The target is a DUF488 domain-containing protein from the TACK group.

Target sequence: MPFLLEVPKLLLVYDVGYGALKNVDTLIELLKSKGVEVVVDVRAFPKSKKPGFSGDELKGILEVNGIKYVWLGDRLGGYRSEGYEKYMESDAFRSGMKILLDVISKEKACLLCLEKRRRYCHRRFIVNELKKLGFEVRDLVEDREDV

Starting minibinder sequence: MDYKFKTTYKDKGYEFITALDYSDQVYLIVRKDGKIVVNYVRPYDIDNEDDREDFSDVVDDVMLALLN

This is the structural model for those sequences.
Amino acid sequence: MPFLLEVPKLLLVYDVGYGALKNVDTLIELLKSKGVEVVVDVRAFPKSKKPGFSGDELKGILEVNGIKYVWLGDRLGGYRSEGYEKYMESDAFRSGMKILLDVISKEKACLLCLEKRRRYCHRRFIVNELKKLGFEVRDLVEDREDV
Amino acid sequence: MDYKFKTTYKDKGYEFITALDYSDQVYLIVRKDGKIVVNYVRPYDIDNEDDREDFSDVVDDVMLALLN
């Protein structure tokens, strides 16, 4: 058995904003095509007018398709009154990152938020922290870094 | 602070403020009982349709979450 298969777990994480997707079926197709096992929803408010993308709807749809759903918006969500960069100094953020790292070390994951582009979303800060820790983060739609 | 535009909408004790400043930063600020409960700011290109759609979707989803 190759040594590499037993030392690094998962060094690849996907991210997506559902604003880039036509519908939830497109999300499911992309997730399956990349072998994603868990979606980590980092929205502070997991509500959407877009059918299937409210957190409770999305959880059910993902689970029927064999994909786990974890909401971490309580600790990793945006919209923080002090601004997200200041919030990143908090114990709540540290706790959220610890939970995230535990999840992604065990299963191939995709971070989910709304904005089409990573740079418009608070998820850019989460992605930057993961990159500092040695993860490669790819956009789910383009399947490449830095979109 | 000067804005290219600023709009306020109040409902159910929430005050929703959207604005664009002259440094092309777009804002969504929501207050409840005098306290900020949403602080969203980012670069914005008003001439980019995708950028306008993303911001509109943010506002819509936040309003959906807080008013329902």

All structures and binding effects below are computed estimates, and none has been tested experimentally.

## Step 1: V38Y

Predicted binding verdict for V38Y in the binder: much worse. Val38, on the binder's fourth strand, rests against target Phe45 and Tyr79. With tyrosine there, no reliable complex emerges, suggesting too little room for a ring. The starting design remains the incumbent.

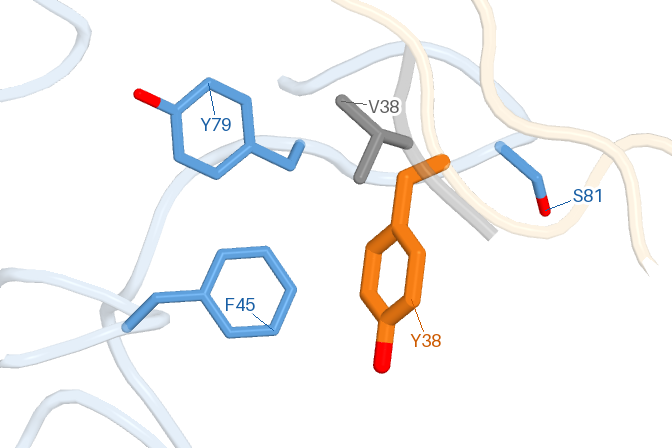
V38Y beside target Phe45, Tyr79 and Ser81, with the old side chain gray, the new one orange and target residues blue. Here and below, any dashes link polar atoms that lie close in one sampled model; only those that persist from model to model count as bonds in the text.

## Step 2: I36F and E53P

For I36F with E53P, predicted binding is sharply down. The binder shifts position, and its strand residue 36 no longer lies against target Ser81. In the binder's helix, Pro53 gives up a salt bridge to target Lys116 and only grazes Leu114 and Glu115. Proline may distort the helix, but either swap could be responsible.

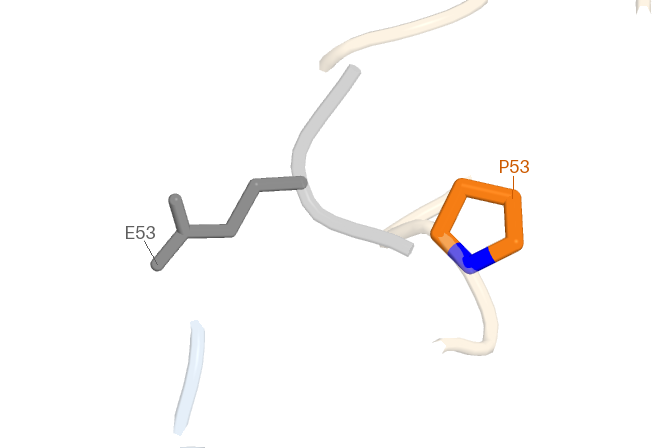
E53P, with the old binder overlaid on the new pose and no target residue near enough to draw.

## Step 3: N39E and M63K

With N39E and M63K, the binder is predicted to hold the target more firmly. Strand residue 39 keeps its backbone hydrogen bond to target Tyr79 but loses contact with Ser81, while helix residue 63 has no consistent target contact before or after. Binder Asp54 gains a salt bridge to target Lys116 as Asp50 loses one. These mixed changes do not explain the gain. Both swaps enter the incumbent.

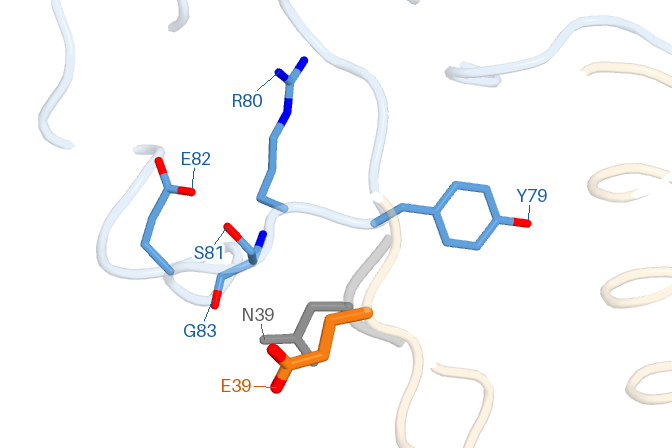
N39E beside target Tyr79, Arg80 and Ser81.

## Step 4: D60E and D61K

When D60E and D61K go into the binder, predicted affinity falls steeply. In the incumbent's helix, Asp60 forms a salt bridge with target Lys49, and Asp61 hydrogen-bonds to Tyr18 while touching Lys47, Ser48 and Leu114. The variant has no credible bound arrangement. A long, positive side chain between target lysines is a plausible cause, although D61K is not tested alone.

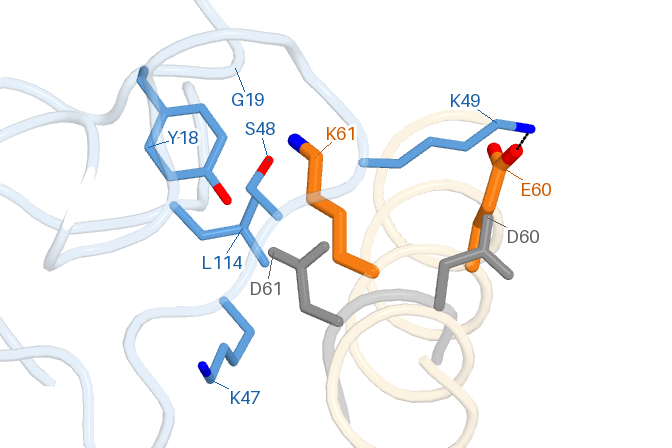
D60E and D61K near target Tyr18, Lys47 and Lys49.

## Step 5: E39D and Y40H

Predicted verdict for E39D with Y40H: binding is much worse. Binder Asp39 preserves the backbone bond to target Tyr79. Its strand neighbor His40 still touches Tyr79 and hydrogen-bonds to target Glu115, but lacks tyrosine's packing against Glu115. Binder Glu53 and Asp54 lose their salt bridges to target Lys116, though Asp50 regains its own. The smaller ring may fill the site less well.

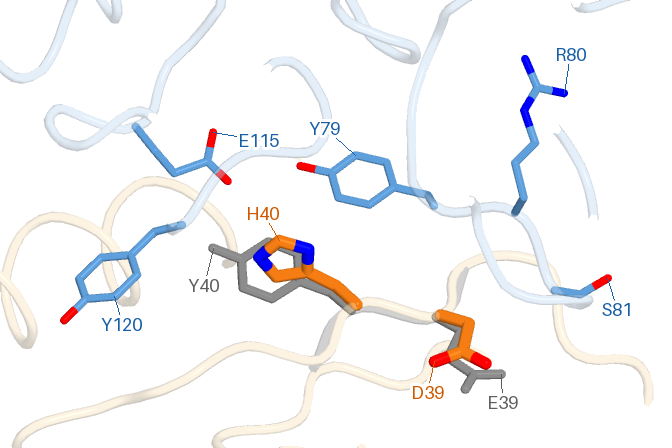
E39D and Y40H near target Tyr79, Ser81 and Glu115.

## Step 6: I36F and D61L

The call for I36F with D61L is that predicted binding is far down. The model cannot place the binder with confidence. Leucine cannot reproduce Asp61's hydrogen bond to target Tyr18, which may matter, but I36F again alters the contact with target Ser81 and could share the blame.

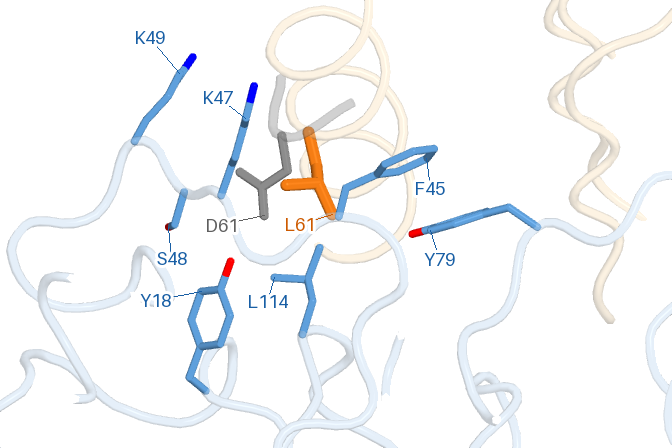
D61L among target Tyr18, Lys47, Ser48 and Leu114.

## Step 7: D51L

With D51L, the modeled binder grips the target more firmly. Asp51, in the binder's helix, only brushes target Tyr120, whereas leucine packs against it. A nonpolar side chain probably suits the aromatic ring better than a carboxylate does. Binder Asn48 and Arg42 also gain hydrogen bonds to Tyr120, although Arg42 and Pro43 stop packing on it. D51L joins the incumbent.

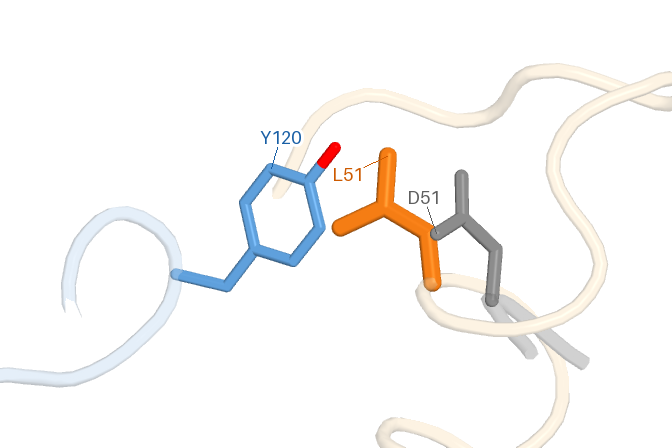
D51L beside target Tyr120.

## Step 8: E39Q and R42K

When E39Q and R42K are introduced, predicted affinity holds about level. Binder Gln39 adds a hydrogen bond to the backbone of target Ser81. On the same strand, Lys42 trades arginine's bond to the target Tyr120 backbone for packing, and still sits near the like charge of target Arg124. Gain and loss may cancel. Neither swap is kept.

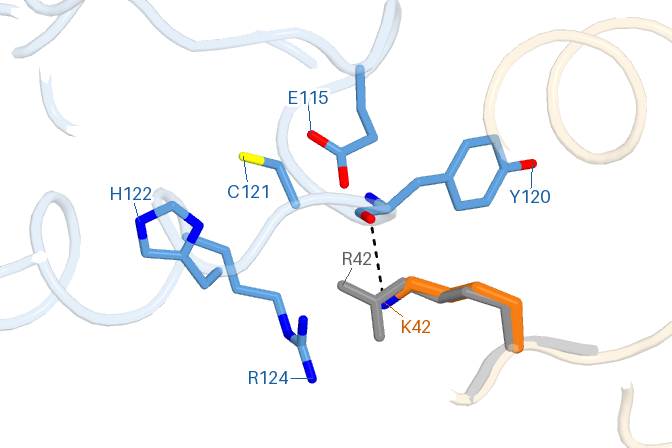
R42K near target Tyr120 and Arg124.

## Step 9: E39N and D61N

Predicted binding verdict for E39N with D61N: improved. Restoring binder Asn39 adds a hydrogen bond to the backbone of target Ser81. Binder Asn61 keeps the bond to target Tyr18 and gains one to the Lys49 backbone, while losing contact with Leu114. Short amides can both donate and accept hydrogen bonds, which may suit these exposed loop backbones. Their separate contributions are unresolved, and both enter the incumbent.

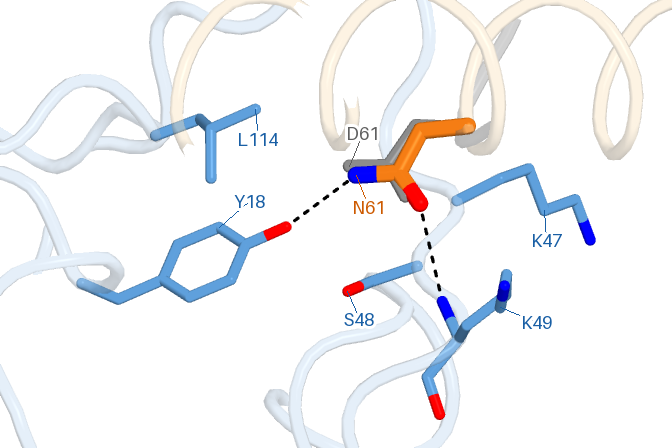
D61N near target Tyr18, Lys47, Ser48 and Lys49.

## Step 10: A65P

For A65P, computed binding is steeply down. Ala65, near the end of the binder's helix, nestles against target Phe45 and Lys47. The proline variant yields no dependable complex. Proline lacks the backbone NH needed for helical hydrogen bonding and probably disturbs this segment.

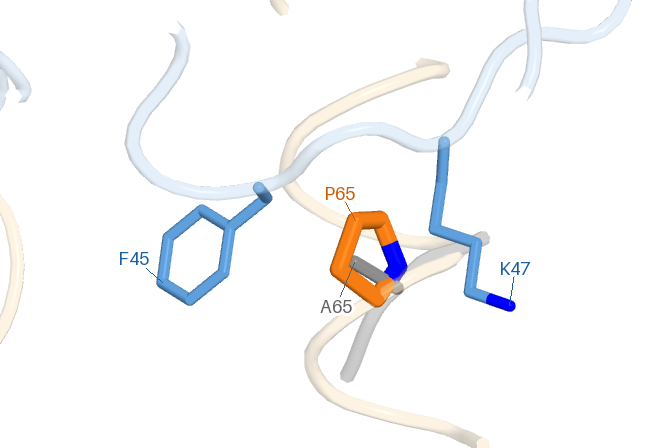
A65P overlaid on the earlier design's pose, beside target Phe45 and Lys47.

## Step 11: Y40R and R42T

With Y40R and R42T, the binder is expected to hold the target less firmly. Binder Arg40 still touches target Tyr79 and replaces the hydrogen bond to Glu115 with a salt bridge. The shorter Thr42 escapes the positive charge of target Arg124 but scarcely reaches Tyr120. The new charge pair apparently does not make up for what is removed.

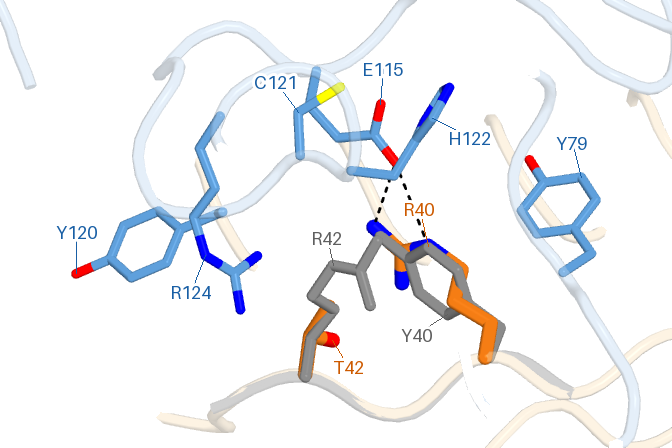
Y40R and R42T near target Tyr79, Glu115, Tyr120 and Arg124.

## Step 12: R42T and E53D

When R42T is paired with E53D, predicted affinity is roughly unchanged. Binder Thr42 again has little contact with target Tyr120, while Asp53 preserves the salt bridge to target Lys116. Binder Asp50 takes over another Lys116 bridge from Asp54. Tolerance of Thr42 here points to Y40R as the likelier liability in step 11. The incumbent stays.

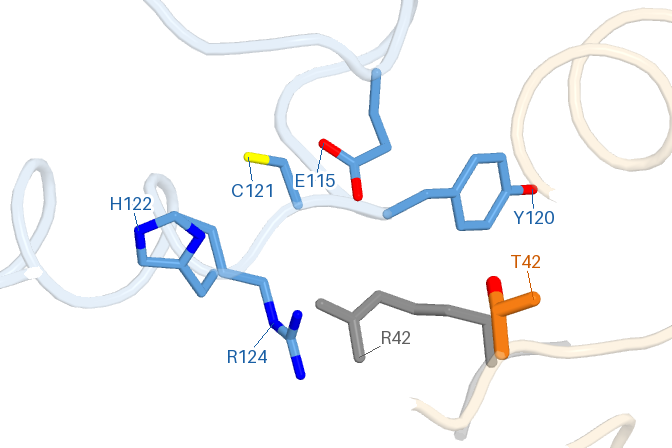
R42T near target Tyr120 and Arg124.

## Step 13: I36P and E53Y

Predicted verdict for I36P with E53Y: binding is far worse. Binder Pro36 still touches target Ser81, but Tyr53 lies against target Glu115 and abandons the Lys116 salt bridge. Binder Asn39 loses its hydrogen bond to Ser81, and Arg42 its hold on target Tyr120. Both the missing charge and a proline in the strand could contribute.

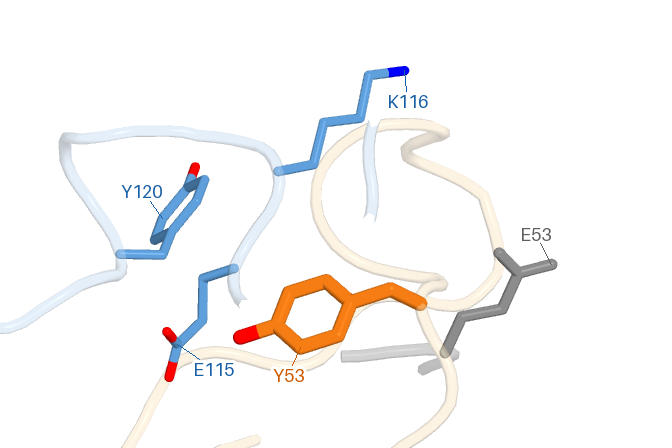
E53Y near target Glu115, Lys116 and Tyr120.

## Step 14: A65L

The call for A65L is that modeled binding is sharply down. Leucine touches target Phe45 and Lys47 as alanine does, yet binder Asn39 loses its backbone bond to target Tyr79, and Ile36 and Arg42 lose packing on target Ser81 and Tyr120. The added bulk may prop the binder away from the surface. Together with A65P, this suggests a need for a small, helix-compatible residue.

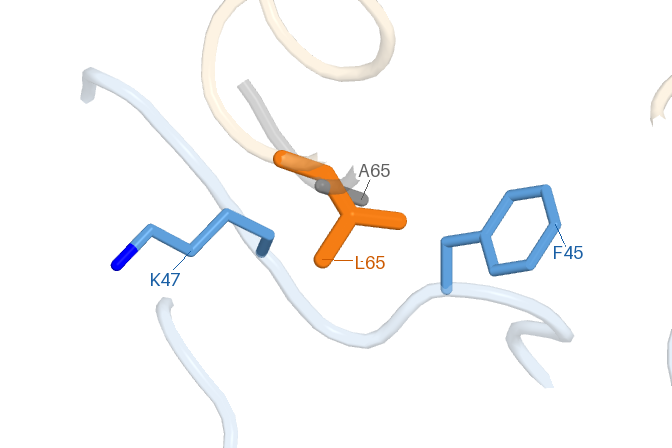
A65L beside target Phe45 and Lys47.

## Step 15: D54Y and N61P

With D54Y and N61P, the binder's predicted hold is much weaker, and no trustworthy complex forms. Tyrosine removes the charge that binder Asp54 pairs with target Lys116. Proline removes Asn61's hydrogen-bonding amide beside target Tyr18 and Lys49, and probably kinks the helix. Either change could suffice.

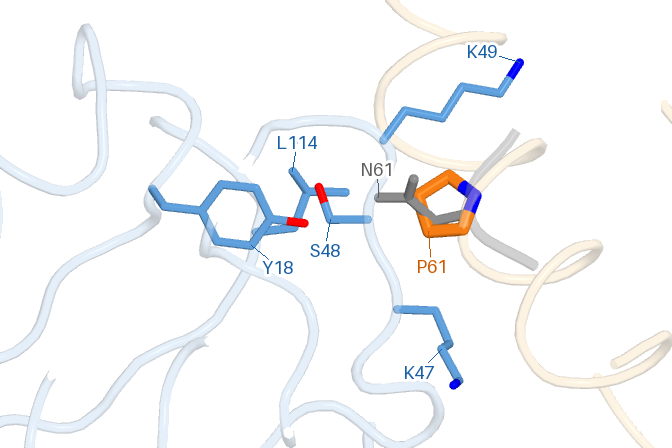
N61P near target Tyr18, Lys47, Ser48 and Lys49.

## Step 16: D60P and L66R

When D60P and L66R go into the binder, expected affinity drops greatly, and its placement becomes uncertain. Pro60 interrupts the helix and cannot form Asp60's salt bridge with target Lys49. Arg66 puts a charge where leucine meets the nonpolar ring of target Phe45. The two effects cannot be separated.

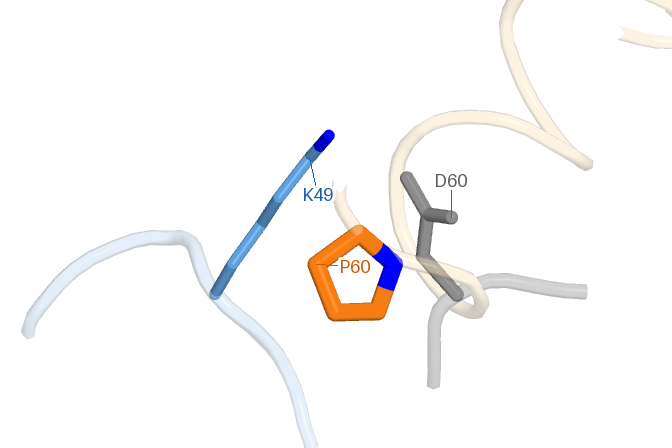
D60P beside target Lys49.

## Step 17: L64Y

Predicted binding verdict for L64Y: worse. In the binder's helix, tyrosine keeps leucine's contacts with target Lys47 and Ser48 and extends to Lys49. Farther away, binder Tyr40 gains a bond to the target Tyr120 backbone as Arg42 loses one. The contacts offer no clear reason for the decline.

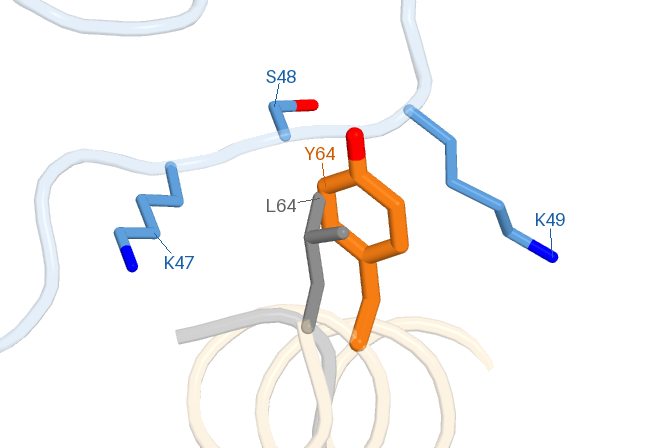
L64Y beside target Lys47, Ser48 and Lys49.

## What the predictions favor

The best design is the incumbent from step 9, which differs from the start by D51L, D61N and M63K. Its modeled interface is confident, and its predicted binding is far better than the starting design's.

Final sequence: MDYKFKTTYKDKGYEFITALDYSDQVYLIVRKDGKIVVNYVRPYDIDNEDLREDFSDVVDNVKLALLN

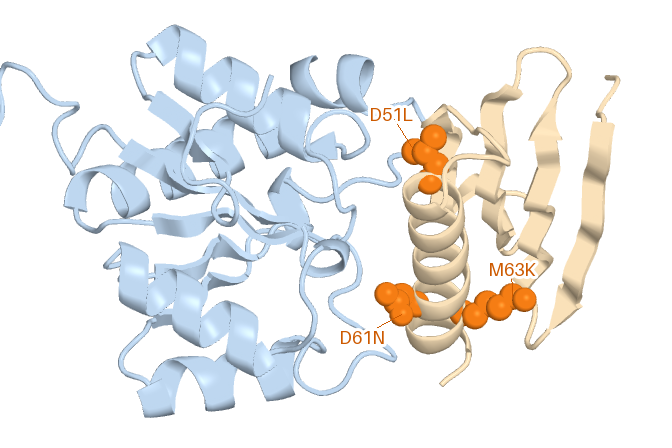
The final complex, with the target pale blue, the binder pale orange and side chains that differ from the start as orange spheres.

The target presents mostly loops, which the binder meets with a strand and a helix. On the strand, the predictions favor compact Val38 against target Phe45 and Tyr79, backbone pairing between residue 39 and Tyr79, and Tyr40 spanning target Tyr79 and Glu115. Position 42 appears more forgiving.

On the helix, they favor nonpolar Leu51 against target Tyr120, acids at 53 and 54 facing target Lys116, and Asp60 facing target Lys49. Position 61 appears to need a short polar side chain that reaches target Tyr18, with asparagine in the best design. Small Ala65 and nonpolar Leu66 cover target Phe45. Several of these preferences rest on paired swaps and are less certain than those at 38, 51 and 65.

The predictions argue against extra bulk at binder positions 38, 64 and 65, loss of the acids facing target lysines, and proline in the contacting strand or helix.